# Substitutions in a minibinder against Armadillo like helical domain containing 2

The target was Armadillo like helical domain containing 2 from placental mammals, possibly a single domain of the protein. Its site was a largely helical surface, rich in aromatic side chains and bordered by loops and charged residues.

Target sequence: MANRSCFCVRICLNTCMCFVRLCQHFCNFWSLIIKGCFGRKEEKQVPSVNSIFHKEKIVVFGRILRDKSRPLEQRAQAARKIGLLTFTGGPPTSRFATEYMKEVANLLQNEEITPRIKILLIQSIACWCYLNPVSQKKAQHMQLIPTFIRFLERRSNSTNQREINENRLVKFWTCYALSVMTCNNLSIVNELREHNSLKYYLHELAYEVWFGWPENFAEVLYFLIGLHKN

Starting binder, 79 residues: RRFRLDDIDLDDFRDLDPVEYEQAEKALAKLKKLRRRMSSSSNSVDRFIARIRFAFELYFLAMLLGDDGDFPRFIAAFR

The two are predicted to dock like this:
């Protein structure tokens, strides 16, 4: 929906951001955006038999994720399966699932992994953190913010179009996950603002054309962390 | 290949177990609700929030239904 005329939309969006900043309602607008985006409690989750079933599935996938004798692909797929279950499972499911986040963080931070494996793990973190302040806080405490910023800073020397596209997808999913993690979470927004280089990398990514995607999450994240000079 | 939110047949994508089927139905219902908020709310903050949440729910649905995260192909079908 957005981005059908990406260049014109991006120019208009950037102009709006500058204007909002100049109007000095900027702090209230930011607070309302951050809180309103993801802070509402209007959508209550109702316990169900499926909630109990989700726990058992999470344990099964958690065993696979923790089993270091399995191929990384299987372990990363298990992490994404846990993420998908937590996206709809509500606070009890997410609270139970967060014990497995340490393993995902370890893989992202301490292992040499392919772009495909990174994407699966980033997707799992995003699903865990969606509308879930406990998971967001845990991800922040596990230093996933600096980890994700490092992914955005990474440069490829490859001339192979497949590798170029894979690296672009890692950055796209990283912007997606960071956008989810900022939901109703000023602590994460403030940490992102502390990384001065981040606005440079988001600016570059925001000007890329992402045909077929409903949002350019580099643009979204650039807007969510605030208006910057330069 | 084209879908409409009102006409989606979940069986067209892949075999879903009962949990996945319920998750997909919940996501579709949320997408329809958010679509209405995007177009009908008089509050520009509410419209922006609805737009972003719509994108998050759409990506979730694509992760659930899509083949190994072939995301651009799945998203293109939602024209």
């Amino acid at each position: 929906m957005a981005n059908r005329s990406c260049f014109c939309v991006r120019i208009c969006l950037n102009t709006c951001m500058c204007f909002v900043r100049l109007c000095q309602h900027f702090c209230n607008f930011w607070s309302l955006i951050i809180k309103g985006c993801f802070g509402r409690k209007e959508e209550k989750q109702v316990p169900s038999v499926n909630s109990i079933f989700h726990k058992e599935k999470i344990v099964v996938f958690g065993r696979i994720l923790r089993d270091k004798s399995r191929p990384l692909e299987q372990r990363a797929q298990a992490a994404r399966k846990i993420g998908l279950l937590t996206f709809t499972g509500g606070p009890p499911t997410s609270r139970f699932a967060t014990e497995y986040m340490k393993e995902v963080a370890n893989l992202l931070q301490n292992e040499e992994i392919t772009p495909r494996i990174k994407i699966l793990l980033i997707q799992s973190i995003a699903c865990w953190c969606y509308l879930n302040p406990v998971s967001q806080k845990k991800a922040q405490h596990m230093q996933l913010i600096p980890t994700f910023i490092r992914f955005l800073e990474r440069r490829s020397n490859s001339t192979n179009q497949r590798e170029i596209n894979e690296n672009r997808l890692v950055k796209f999913w990283t912007c997606y996950a960071l956008s989810v993690m900022t939901c109703n979470n000023l602590s994460i927004v403030n940490e992102l603002r502390e990384h001065n280089s981040l606005k440079y990398y988001l600016h570059e990514l925001a000007y890329e054309v992402w045909f077929g995607w409903p949002e350019n999450f580099a643009e979204v994240l650039y807007f969510l962390i605030g208006l910057h000079k330069n | 290949r084209r879908f409409r939110l009102d006409d989606i047949d979940l069986d067209d994508f892949r075999d879903l177990d009962p949990v996945e089927y319920e998750q997909a139905e919940k996501a579709l219902a949320k997408l329809k609700k958010l679509r209405r908020r995007m177009s009908s709310s008089s509050n520009s903050v509410d419209r922006f929030i609805a737009r972003i949440r719509f994108a998050f729910e759409l990506y979730f649905l694509a992760m659930l239904l899509g083949d190994d995260g072939d995301f651009p192909r799945f998203i293109a079908a939602f024209r």

The binder's second helix lay against target residues including F87, Y130, W173, Y176 and F217. Its first helix reached target F53, H54 and K57, and its third met the target's G212–P214 loop.

All structures and outcomes here were computed, and none was checked by experiment. Each mutant was compared with the parent sequence, meaning the best design at that point.

## F56H

Binder F56, in helix 2, nestled among target F38, Y130, Y176, S179, V180, C183 and F217. The mutant's predicted affinity came out behind that of the parent sequence. Histidine kept the backbone hydrogen bond to Y176 but packed against only Y130 and Y176, and the binder shifted. The smaller, more polar ring probably filled this pocket poorly.

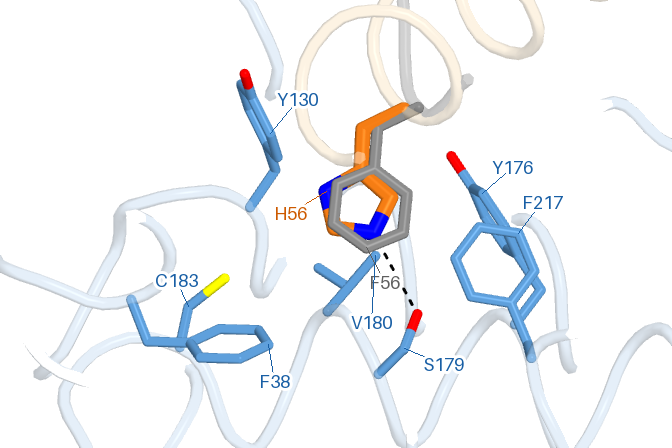
F56H amid target residues including Y130, Y176 and F217, with the old side chain gray, the new one orange and the target's residues blue. In every panel, a dashed line is a polar contact in that particular model; only those that persist from model to model count as bonds in the text.

## D46S

Binder D46, in helix 2, had no lasting contact with the target. The mutant was modelled as binding on par with the parent sequence. Serine found no partner either, suggesting that the charge mattered little here.

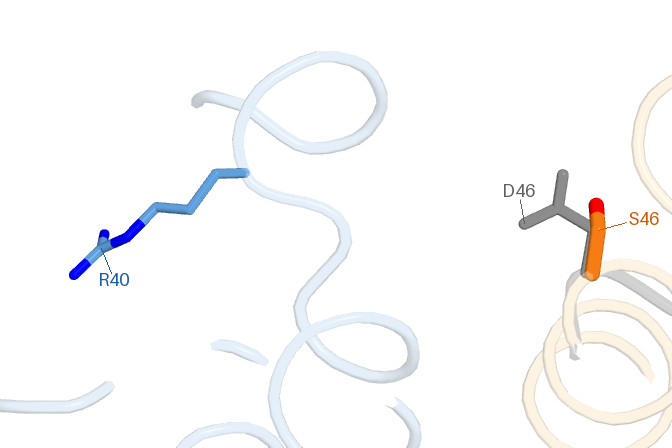
D46S beside target R40.

## I52L/D68E

Binder I52, in helix 2, rested on target V220, while D68, in a loop, formed a salt bridge with target R116. The predicted effect on binding was neutral. Leucine preserved the V220 contact, whereas glutamate only grazed target R80 and R116. A new salt bridge from binder K33 to target E42 may have helped offset this and some lost packing elsewhere.

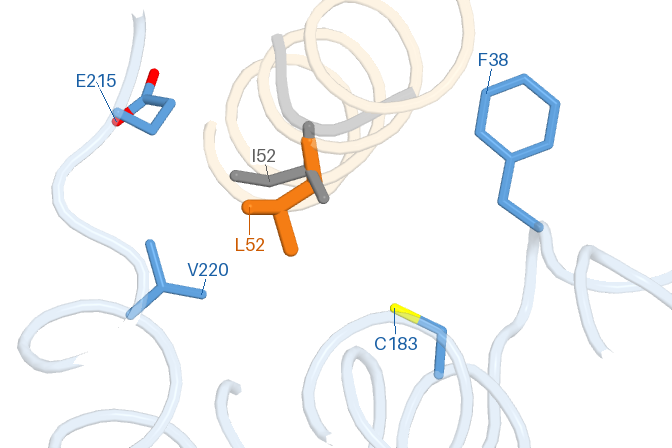
I52L with target F38, C183, E215 and V220.

## V19F

Binder V19, in helix 1, lay against target F53 and H54. In computed affinity, the mutant trailed the parent sequence. Phenylalanine touched target N50, F53 and K57 but left H54, and binder F60 and I75 lost contact with target T88 and P214, respectively. The bulky ring may have disturbed how the helices sat.

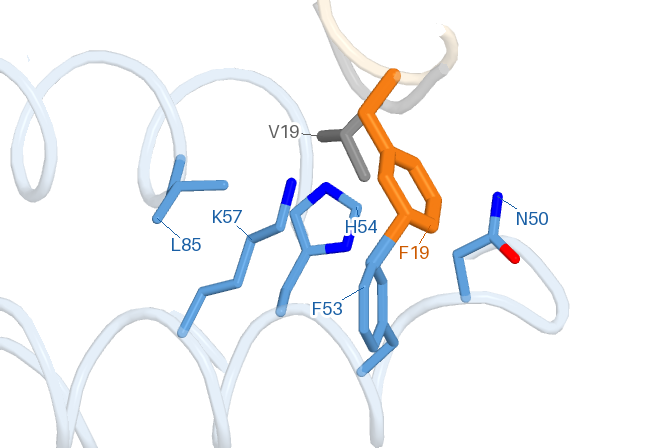
V19F with target N50, F53, H54, K57 and L85.

## R53Y

Binder R53, in helix 2, leaned on target F38. Binding was expected to be about as tight as before. Tyrosine lay instead against target Y130, L131 and C183, apparently exchanging one patch of packing for another of similar value.

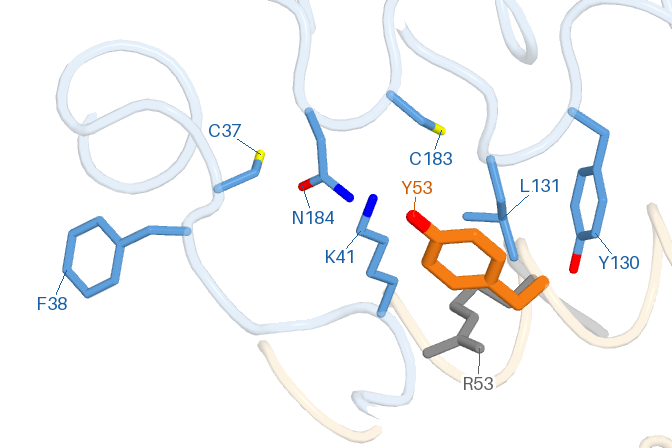
R53Y among target residues including F38, Y130, L131 and C183.

## K33H

Binder K33, in helix 1, made a salt bridge with target E43. The modelled binding outlook was neutral. Histidine held no stable contact, and binder I75 also drew away from target G212 and P214. The bridge probably contributed little, as is common when water competes for the charges.

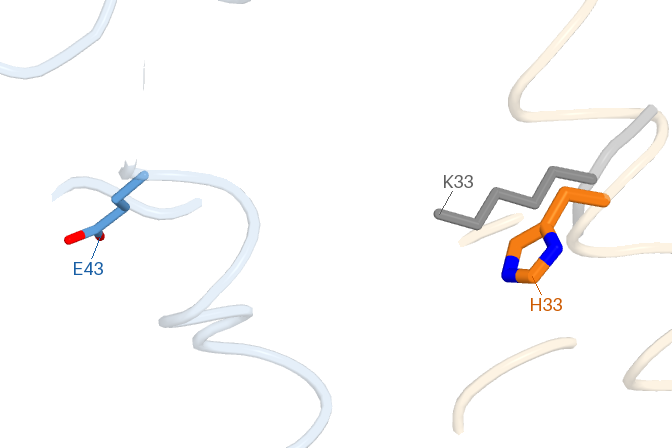
K33H beside target E43.

## P72R

Binder P72, in helix 3, only brushed target G212. The mutant came out ahead in predicted affinity and became the parent sequence.

Arginine itself made no persistent contact. Elsewhere, binder E22 and Q23 gained packing against target F53, as did binder M63 against target Y176, while a few contacts disappeared, including the hydrogen bond from binder E22 to target N50. Proline restricts the backbone, so replacing it may have let the helices settle differently, but the contacts at position 72 did not explain the gain.

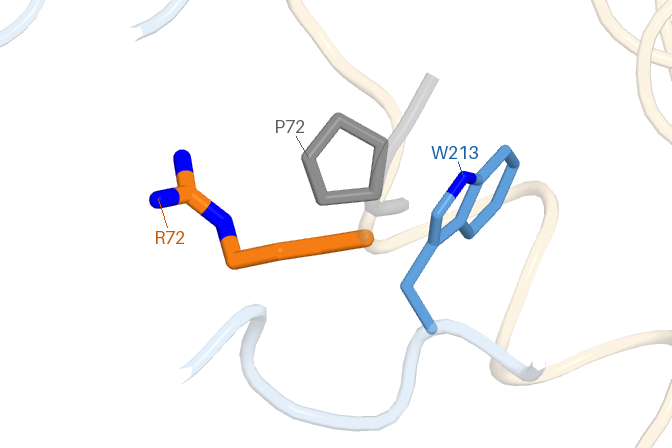
P72R near target W213.

## K30Q

Binder K30, in helix 1, had no regular partner on the target. The mutant was predicted to bind on par with the new parent sequence. Glutamine was likewise unengaged, which probably explained the tolerance.

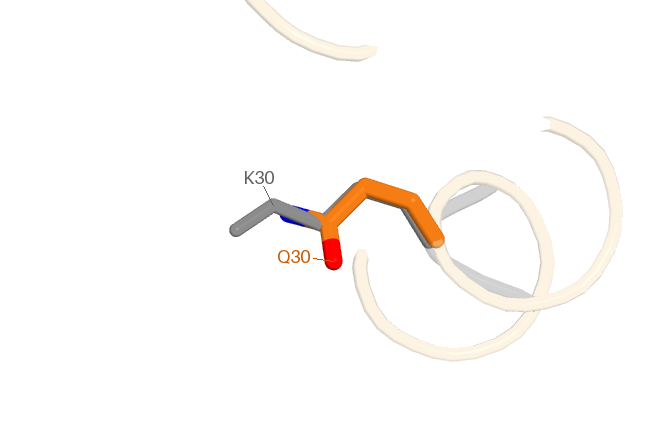
K30Q, with no target residue near enough to draw.

## F71L/R79S

Binder F71, in helix 3, packed against target W173 and W213, and the terminal R79 hydrogen-bonded to the backbone of target G212. The computed outlook for binding was negative. Leucine still reached both tryptophans, but serine lost the hydrogen bond, and binder E22 and Q23 left target F53. Either poorer packing without the aromatic ring or the missing hydrogen bond could have been responsible, since neither substitution was tried alone.

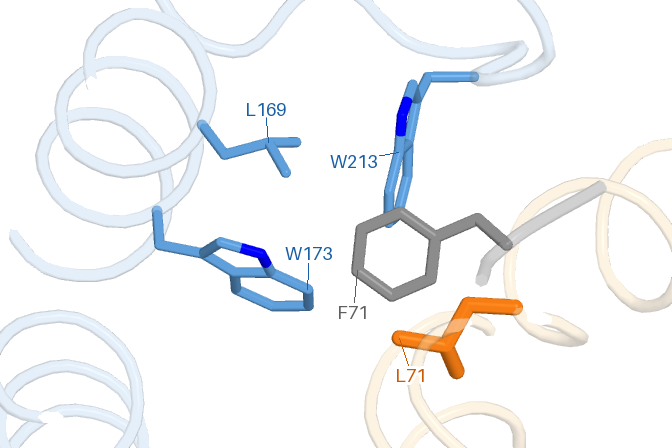
F71L with target L169, W173 and W213.

## K30Q/V45L

Binder K30 lacked a stable contact, while V45, in helix 2, touched target F29, L32 and I33. Predicted affinity came out even with the parent sequence. This time glutamine hydrogen-bonded to target E43, and leucine retained F29 and I33. This hydrophobic patch seemed to accept either aliphatic side chain.

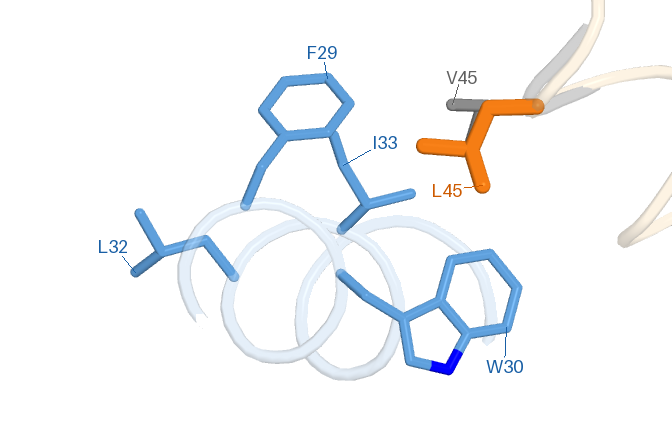
V45L with target F29, W30, L32 and I33.

## V19T/E57H

In the parent sequence, binder V19 touched target F53, H54 and K57. Binder E57, in helix 2, lay against target F87 and Y130 and hydrogen-bonded to the latter. The mutant was modelled as the looser binder.

Threonine kept H54 and hydrogen-bonded to K57, but target F53 lost its contacts with binder positions 19, 22 and 23. Histidine retained the packing at position 57 without the hydrogen bond. Both losses were plausible causes, and their shares could not be separated.

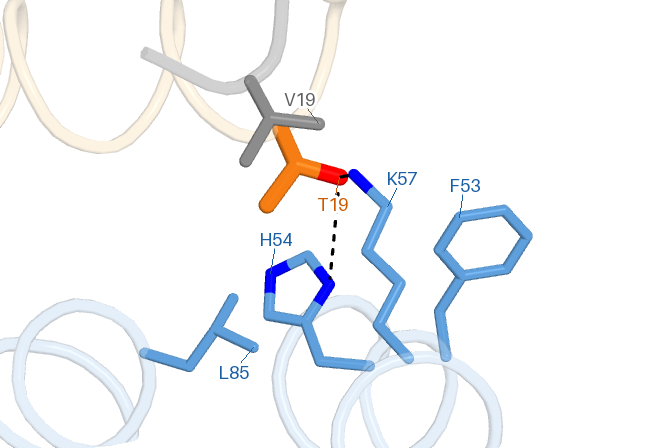
V19T with target F53, H54, K57 and L85.

## R53E/F71Y

Binder R53 rested on target F38, and binder F71 on target W173 and W213. The predicted effect on binding was unfavorable. Glutamate formed a salt bridge with target R40 but sat near the negative target E43. Tyrosine kept both tryptophans and added a hydrogen bond to target Q123.

Elsewhere, binder R14 and R37 approached target K81 and R40, respectively, and binder E22 and Q23 left target F53. Repulsion between like charges and lost packing may have outweighed the new bonds, though neither substitution could be singled out.

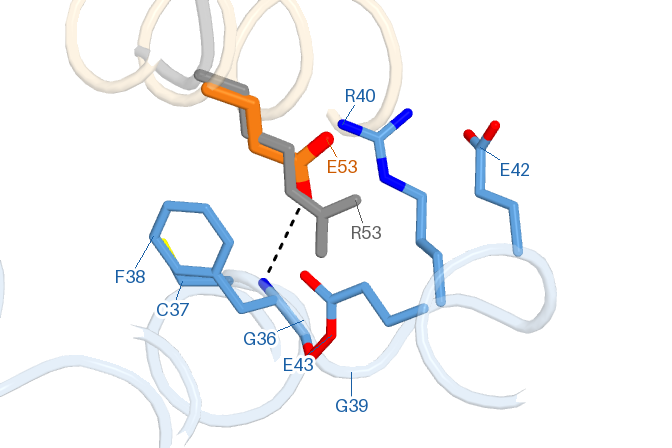
R53E among target residues including F38, R40, E42 and E43.

## F48K

Binder F48, in helix 2, contacted target I33 and F223. In computed affinity, the mutant was level with the parent sequence. Lysine still lay against F223, presumably through the hydrocarbon part of its side chain. Binder I52 and I75 gained packing while V45 and L58 lost some, and these changes may have balanced out.

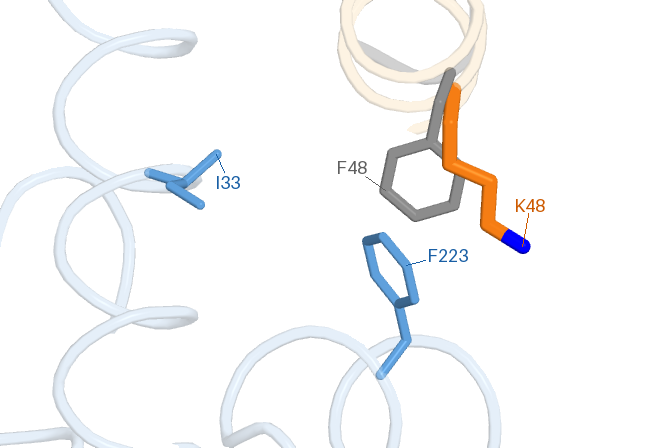
F48K with target I33 and F223.

## K26I

Binder K26, in helix 1, only skimmed target F53 and T88. The mutant was expected to bind about as tightly as the parent sequence. Isoleucine hardly reached T88, so it probably buried too little hydrophobic surface to help.

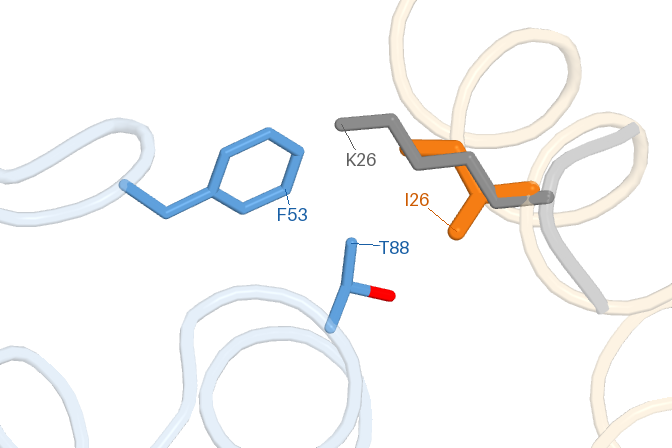
K26I with target F53 and T88.

## V45L/D67L

Binder V45 touched target F29, L32 and I33, while D67, in the loop after helix 2, made glancing contact with target R116. The predicted binding outlook was positive, and both substitutions were kept.

Binder L45 packed against I33 alone, and L67 had no lasting contact. The neighboring binder D68, however, gained a salt bridge with target R80, a hydrogen bond to Q123 and packing against W173. V45L had been neutral alongside K30Q, which suggested that D67L helped by repositioning the loop, although D67L was never tried alone.

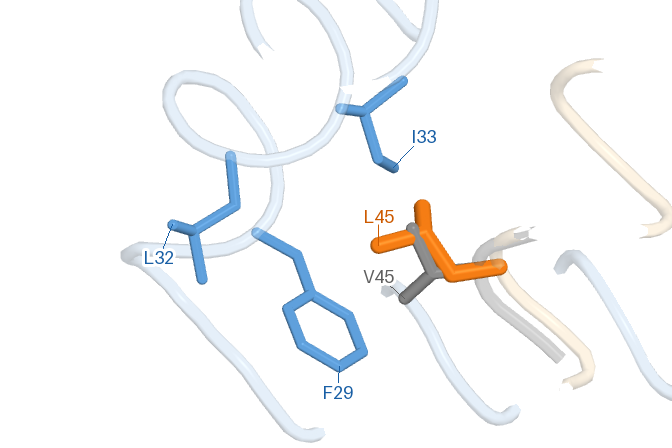
V45L with target F29, L32 and I33.

## V45L/D67L/P72R

The best design overall carried V45L/D67L/P72R. It was predicted to bind better than the starting binder, and its interface was modelled with confidence.

Final sequence: RRFRLDDIDLDDFRDLDPVEYEQAEKALAKLKKLRRRMSSSSNSLDRFIARIRFAFELYFLAMLLGLDGDFRRFIAAFR

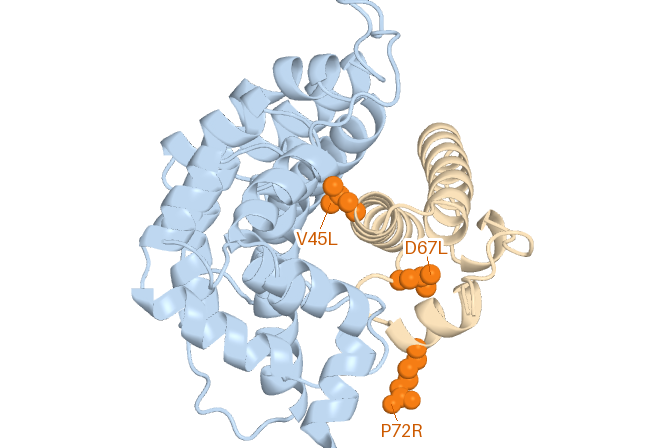
The final complex, with the target pale blue, the binder pale orange and the side chains that differ from the start as orange spheres.

The predictions favored a hydrophobic, largely aromatic face on binder helix 2. The clearest case was phenylalanine at position 56, in the pocket lined by target Y130, Y176, V180 and F217. Binder Y59, F60 and M63 extended this face across target W173, W213, F87 and L84, though they were never varied. In helix 1, the models preferred the compact valine at position 19 against target F53 and H54, with binder Q23 hydrogen-bonding to target T88 and the backbone of L84.

Both improvements included a new residue without a stable target contact, R72 or L67, and came with new contacts at other binder positions, notably between D68 and target R80, Q123 and W173. Binder positions 26, 30, 33, 46 and 48 tolerated the substitutions tried, and position 53 accepted tyrosine.

The predictions disfavored histidine at binder position 56 and a bulky ring at 19. Less certainly, because the evidence came from paired substitutions, they favored keeping binder E57 for its hydrogen bond to target Y130, retaining binder F71 and R79, and avoiding a negative charge at position 53 near target E43.